# Reading an antibody interface on ParE

## The starting design

The starting design was an antibody Fv, a pair of heavy and light variable domains, modelled against the plasmid stabilization protein ParE from Hyphomicrobiales. All structures and outcomes here are computer predictions rather than laboratory measurements.

Target: MTPRLTREAVADLSRLYIDGFETFGSRQADRYAEGLEATLGRIAAYPRMACERPEFDPPLRLHPYGSHLIVYLISEDEDVLVIRILNARQDWQAALS

Starting design: VH: QVQLQQSGAELVRPGTSVKISCKASGYTSDDYTMGWVKQRPGHGLEWIGDIQMDTGRKNYNEKFKGKATLTADTSSSTAYMQLSSLTSEDSAVYFCATDKFPDEYWGQGTTLTVSS VL: DIQMTQSSSSFSVSLGDRTTITCKASEDISLILAWFQQKPGNAPRLLISGADYLQTGVPSRFSGSGSGKDYTLSITSLQTEDVATYYCQQLNSYPFTFGGGTKLEIK

Predicted starting complex, target first:
């Protein structure tokens, strides 16, 4: 089961793949992307394992993978929507405000 | 390959200011964040703050507000940290660091000695 | 601020043994935790991010685990090159605080 991604989250995925490809080539970039996809599957299966962050409106949940944070919410239908996939050390609070 | 090169060691008097630089090379864009870390002997590591290189947006540890001022020059890919009103408690090694997928990069460290 | 506590400041371990280093957060950090290794005279080296993600080039004898407030770095089959100080860092909330460090020695 794969969660839905916003247009911005899809762009985030593209950027991180390109960055990894430019640094290490396709093999390492593919491996990172595969691990990220597996993590998205775990979030879809167990969406409440990360706590809600009420300081955001709407409240968001953050789950790490590698050097990134997967930012998501749970819709009323219990579906997971991934909002962004941001670098953990970037100013991600600004990106989410 | 990304490299962070920090300015050299400083020996300074109390009450003065110092400006430490961290020059990044190997990045293709400036949409990353430069963090700063303090290490005193026996005190481990302390996060000082960070600066987003392309926007200049800053986040500070409250303990370092008024002590540290972070700036960036995007034309030279260089981040700066100014430390003011220096005391012996500011004697430490200071590191800059970025997080660029897939790896994290650290400068070599800058030793600051504040001595009368 | 979220306080990060490493219960042991130092301890000695025999070569080849398994050891664990613990890190406790003052509040739930939702797996947003990194482990660093630092040897004297060097910058810290990131070993693990996201509580359990092993960085490229880090030996598989290192692993991370935990949840909520409680996290563990494990080293199996300790080698001489693993002698270092180990720090945890939370990246859940500003300021991104570090633990006090755990110095690992042989014998």

Numbering runs sequentially along each chain, without an antibody scheme. Binder residues are marked heavy or light, and all others belong to ParE.

CDR-H3 lay across a helical surface, with heavy Phe101 against Leu16, Gly20, Tyr32 and His68, and heavy Pro102 against Thr23 and Phe24. On a neighbouring loop, Arg89 met heavy Glu104, light Gln89 and light Leu91, while Asp91 met heavy Arg57 and heavy Asn59. The light chain also covered the stretch from His63 to Gly66.

## Heavy Thr28Asp + light Ile32Ala

Heavy Thr28Asp + light Ile32Ala came out far behind the starting design in the prediction. Heavy Thr28 had only grazed Glu22, whereas light Ile32 had rested on Pro64 and Leu69. Alanine offers little hydrophobic cover, and aspartate might repel Glu22, but the mutant could not be placed reliably enough to check either idea.

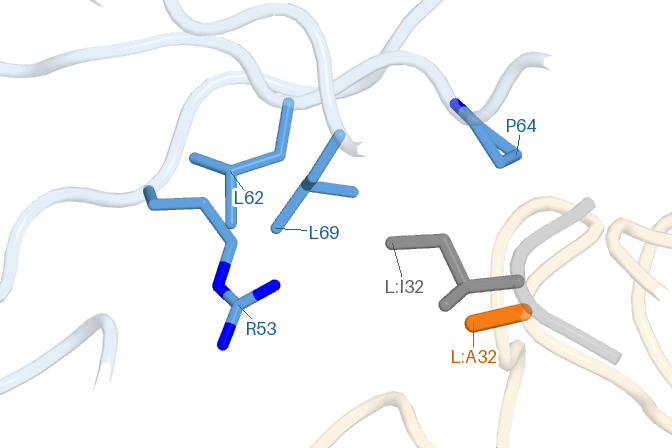
Light Ile32Ala near ParE Leu62, Pro64 and Leu69, with the old side chain gray, the new one orange and target residues blue. Dashes in these pictures mark polar contacts in a single prediction; the text goes by what most predictions agree on, which may be fewer bonds.

## Heavy Phe101Ile + heavy Glu104Trp

With heavy Phe101Ile + heavy Glu104Trp, the prediction fell well behind the start. These mutations removed the ring lying between Leu16, Tyr32 and His68, along with the carboxylate paired with Arg89. Either loss could have been costly, and the model found no dependable binding position.

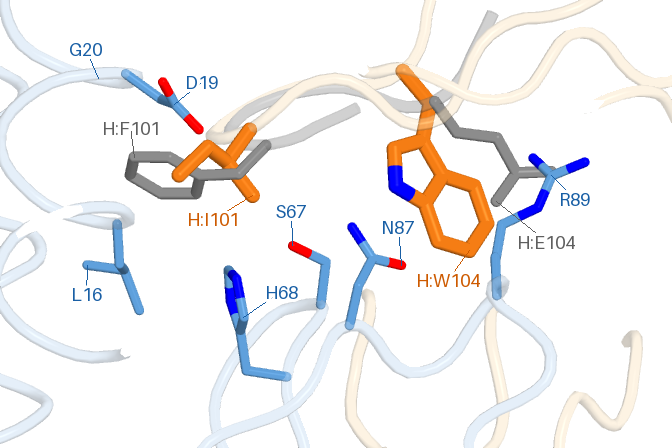
Heavy Phe101Ile + heavy Glu104Trp with ParE Leu16, His68 and Arg89.

## Heavy Asp103Thr

Heavy Asp103Thr came out far ahead in the prediction and became the running best. The aspartate had pressed against Phe24, while threonine only brushed Thr23 and Phe24. Taking a carboxylate away from a hydrophobic ring probably helped. Elsewhere, heavy Thr33 gained a backbone hydrogen bond to Gln90 and contact with Asp91.

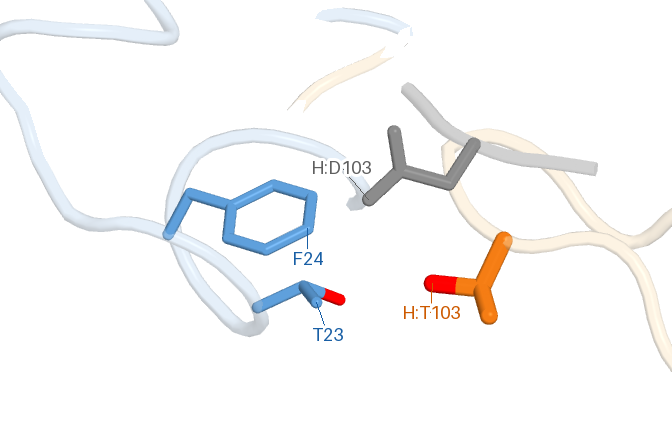
Heavy Asp103Thr beside ParE Thr23 and Phe24.

## Heavy Asp99Thr + light Ser30Ala

The prediction put heavy Asp99Thr + light Ser30Ala far behind the running best. Heavy Asp99 had made hydrogen bonds to Asn87 and, through its backbone, Gln90, plus a salt bridge to Arg89. Threonine merely leaned on Asn87 and Arg89, and heavy Thr33 and heavy Thr98 also lost bonds to Gln90. Light position 30 skimmed Pro64 either way, making the disrupted hydrogen bonding the likelier cause.

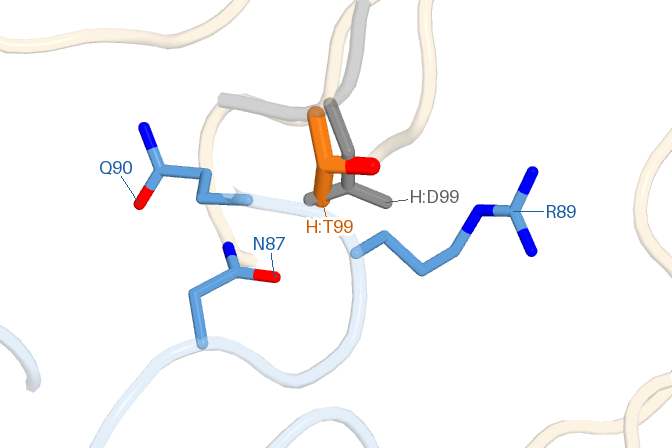
Heavy Asp99Thr among ParE Asn87, Arg89 and Gln90.

## Heavy Pro102Val + light Asn92Asp

Heavy Pro102Val + light Asn92Asp finished a long way behind in the prediction. The proline had covered Asp19, Gly20, Thr23 and Phe24. Valine instead lay against Tyr32 and bonded to Ser67 through its backbone. Light Asp92 turned a hydrogen bond with Arg53 into a salt bridge. These contacts look reasonable and do not explain the drop.

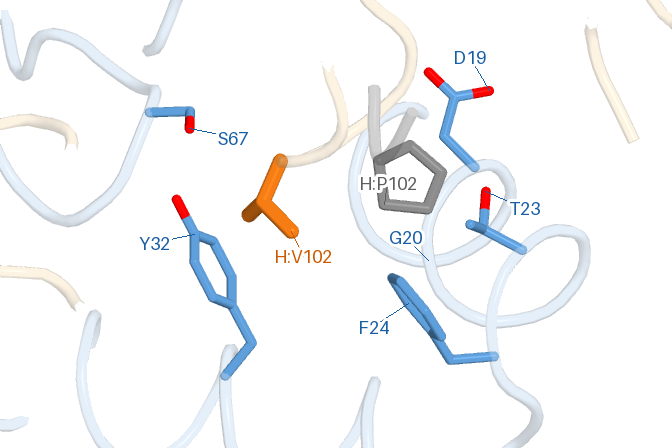
Heavy Pro102Val with ParE Thr23, Phe24, Tyr32 and Ser67.

## Light Leu31Ile

Light Leu31Ile alone left the design far behind in the prediction. Both isomers touched Pro64, but heavy Thr33 and heavy Thr98 lost hydrogen bonds to Gln90. Isoleucine branches closer to the backbone and may have shifted how the whole Fv sat, although the local contact offers no explanation.

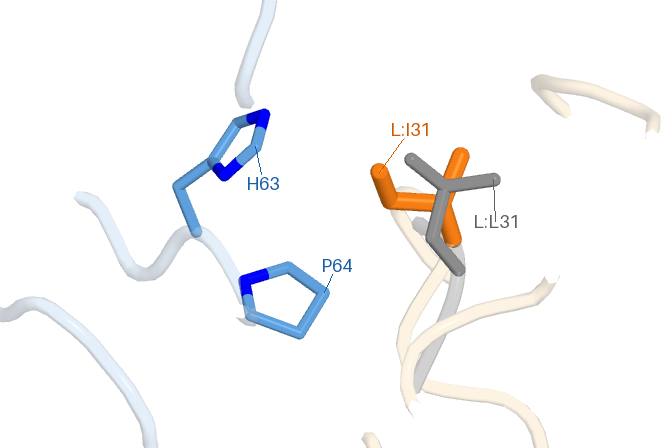
Light Leu31Ile next to ParE His63 and Pro64.

## Heavy Asp99Ser + heavy Thr103Lys

Heavy Asp99Ser + heavy Thr103Lys came out ahead in the prediction, and both were carried forward. Serine gave up the salt bridge with Arg89 but kept the hydrogen bonds to Asn87 and Gln90, suggesting that a charge was unnecessary here. Lysine lay more fully against Thr23 and Phe24 than threonine had, plausibly using its long hydrocarbon stem. Their separate contributions are unknown.

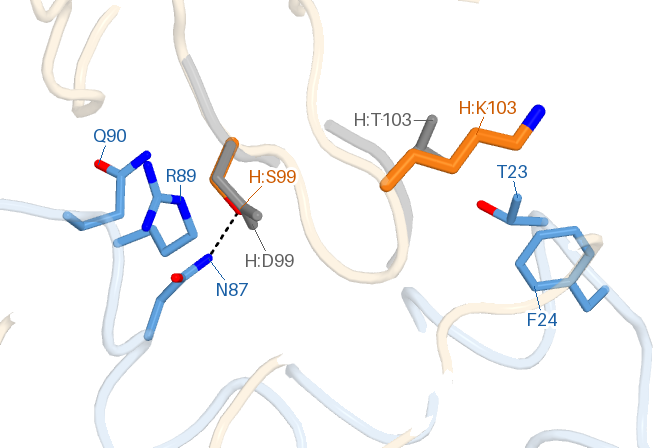
Heavy Asp99Ser + heavy Thr103Lys with ParE Thr23, Phe24, Asn87, Arg89 and Gln90.

## Heavy Ser29Tyr + heavy Thr33Glu

In the prediction, heavy Ser29Tyr + heavy Thr33Glu slipped behind the new running best. Heavy position 29 had no lasting contact before or after. Glutamate at heavy 33 lost the threonine's hydrogen bonds to Gln90 and brought a negative charge close to Asp91, a probable source of repulsion.

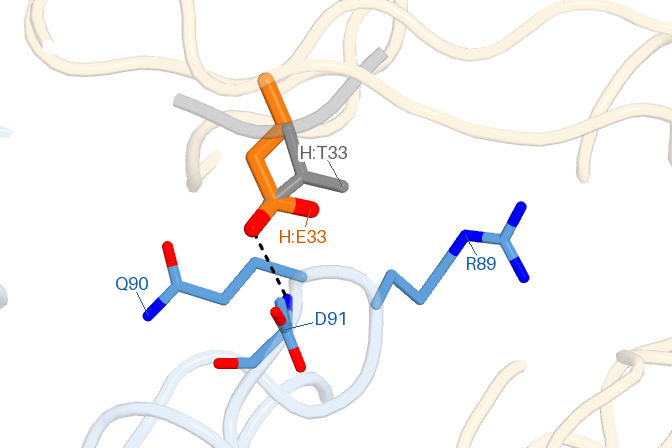
Heavy Thr33Glu beside ParE Gln90 and Asp91.

## Heavy Phe101Pro + light Ile32Met

The design with heavy Phe101Pro + light Ile32Met came out behind in the prediction. Proline retained Ser67 and His68 and touched Asn87, but no longer reached Leu16 or Tyr32. Methionine preserved the contacts with Pro64 and Leu69. The missing aromatic ring was the more obvious suspect, though heavy Thr33 also lost its bonds to Gln90.

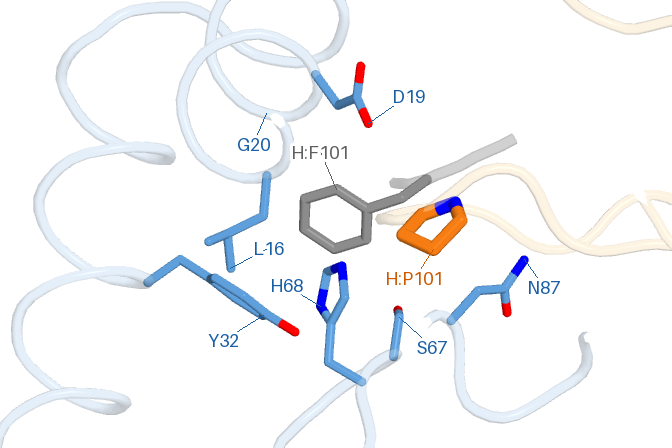
Heavy Phe101Pro among ParE Leu16, Tyr32, Ser67, His68 and Asn87.

## Heavy Phe101Leu + light Thr56His

Heavy Phe101Leu + light Thr56His landed far behind in the prediction. Like proline, leucine met Ser67, His68 and Asn87 while leaving Leu16 and Tyr32. Histidine kept the threonine's contact with Phe24 and added Gln28. Hydrophobicity alone seemed insufficient at heavy 101, though the histidine may share the blame.

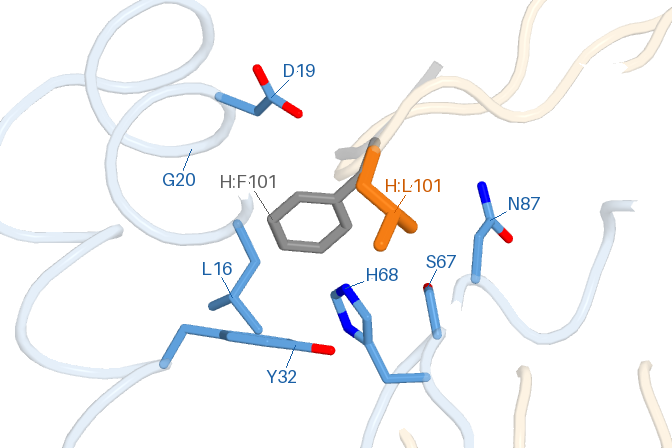
Heavy Phe101Leu with ParE Leu16, Tyr32, His68 and Asn87.

## Light Thr56Asp + light Leu91Asp

Light Thr56Asp + light Leu91Asp trailed far behind in the prediction. Light Asp91 replaced the leucine's nonpolar contact with Arg89 by a salt bridge, but that arginine already had an acidic partner, and burying another charge costs hydration. Light Asp56 put a carboxylate against Phe24, echoing the original heavy Asp103. Either could have hurt.

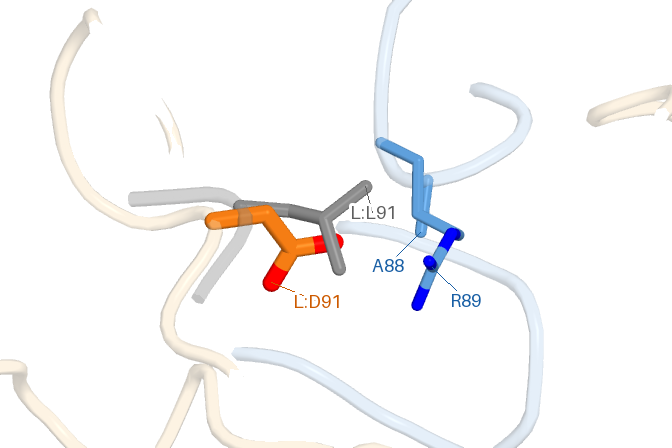
Light Leu91Asp near ParE Ala88 and Arg89.

## Light Ser49Met + light Tyr53Leu

For light Ser49Met + light Tyr53Leu, the predicted result was again far behind. The framework serine had hydrogen-bonded to Ser67 and the Gly66 backbone, whereas methionine only pressed against them and Arg89. Leucine kept the tyrosine's contacts with Tyr32 and Gly66 and added Tyr65. Although light Gly50 gained a backbone bond to Gly66, the site appeared better suited to a small hydroxyl at light 49.

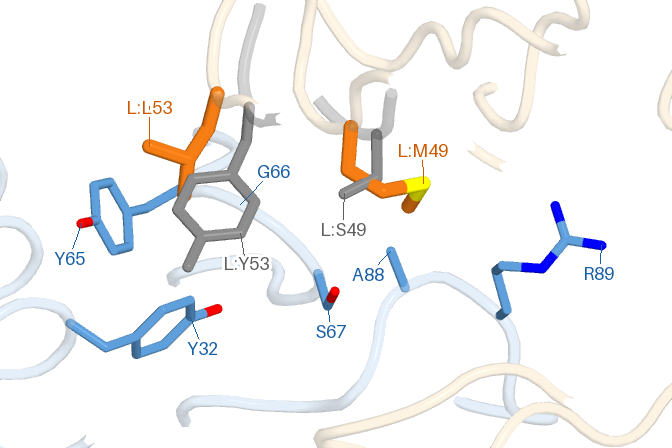
Light Ser49Met + light Tyr53Leu with ParE Tyr32, Tyr65, Gly66 and Ser67.

## Heavy Phe101Leu + light Asn92Trp

The prediction placed heavy Phe101Leu + light Asn92Trp far behind the running best. Leucine again missed Leu16 and Tyr32, this time touching Asp19 and His68. Tryptophan spread over Cys51, Arg53 and Leu62 and kept the backbone bond to Arg53, but lost the side-chain one. The added surface apparently did not offset the losses.

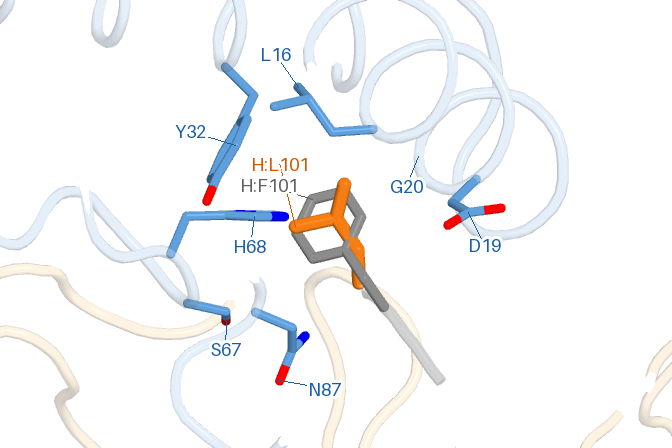
Heavy Phe101Leu near ParE Leu16, Asp19, Tyr32 and His68.

## Heavy Asp31Glu + heavy Ser99Glu

Heavy Asp31Glu + heavy Ser99Glu dropped far behind in the prediction. Heavy position 31 lost only a marginal contact with Gln90. Glutamate at heavy 99 touched Arg89 without forming a salt bridge, and the bonds to Asn87 and Gln90 disappeared. It was probably too long for the geometry that serine and aspartate had satisfied.

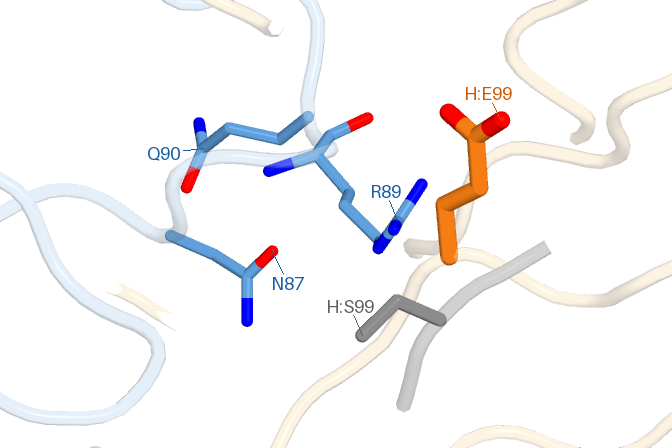
Heavy Ser99Glu among ParE Asn87, Arg89 and Gln90.

## Heavy Pro102Asp + light Tyr94Arg

Heavy Pro102Asp + light Tyr94Arg came out ahead in the prediction, and both were kept. Light Tyr94 had hydrogen-bonded to Asp91 and touched Gln93. Arginine formed a salt bridge with Asp91 and hydrogen bonds to Gln93 and the Gln90 backbone, a good match for this polar patch.

Heavy Asp102 left Gly20, Thr23 and Phe24 for Tyr32 and Ser67, while heavy Phe101 took over Gly20 and Phe24. Valine had produced a similar shift in a losing design, so the arginine is a tempting explanation, but it was never tested alone. Heavy Thr33 lost its Gln90 bonds here too, so their loss did not always mean a worse prediction.

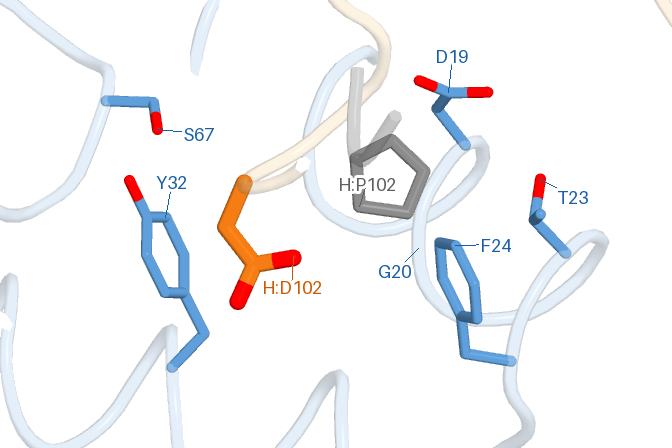
Heavy Pro102Asp with ParE Gly20, Thr23, Phe24, Tyr32 and Ser67.

## The final design

The best design overall carried heavy Asp99Ser + heavy Pro102Asp + heavy Asp103Lys + light Tyr94Arg. It came out far ahead of the start in the prediction, with a confidently modelled interface.

Final design: VH: QVQLQQSGAELVRPGTSVKISCKASGYTSDDYTMGWVKQRPGHGLEWIGDIQMDTGRKNYNEKFKGKATLTADTSSSTAYMQLSSLTSEDSAVYFCATSKFDKEYWGQGTTLTVSS VL: DIQMTQSSSSFSVSLGDRTTITCKASEDISLILAWFQQKPGNAPRLLISGADYLQTGVPSRFSGSGSGKDYTLSITSLQTEDVATYYCQQLNSRPFTFGGGTKLEIK

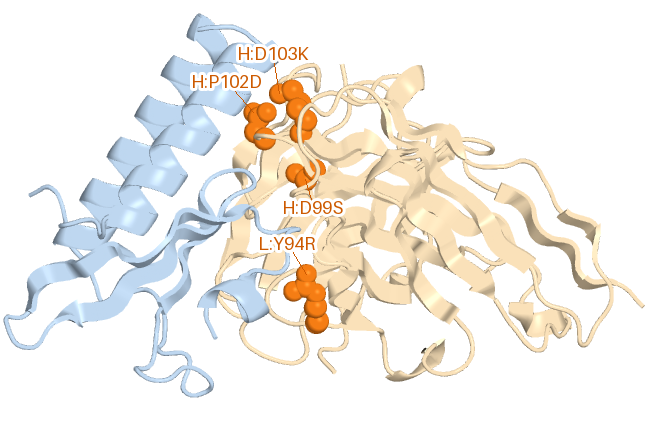
The final complex, with ParE pale blue, the binder pale orange and side chains that differ from the start as orange spheres.

## What ParE wants from a binder

Most mutations came in pairs, so these preferences are largely inferred. On the helical surface, the predictions favored an aromatic ring at heavy 101 reaching Leu16 and Tyr32, and threonine or lysine rather than aspartate at heavy 103 beside Phe24.

Along the loop from Asn87 to Asp91, they favored a short hydrogen-bonding residue at heavy 99, with heavy Glu104 and light Leu91 retained around Arg89. ParE Asp91 was best served by positive or neutral polar partners: heavy Arg57, heavy Asn59 and light Arg94. On the light chain, the favored designs also kept leucine at 31 and isoleucine at 32 over Pro64, serine at 49 by Gly66 and Ser67, and asparagine at 92 by Arg53.

The predictions argued against acids near Phe24 or ParE Asp91, smaller side chains at heavy 101, threonine or glutamate at heavy 99, and isoleucine at light 31. They also gave no support to trading established contacts for extra salt bridges to Arg53 or Arg89.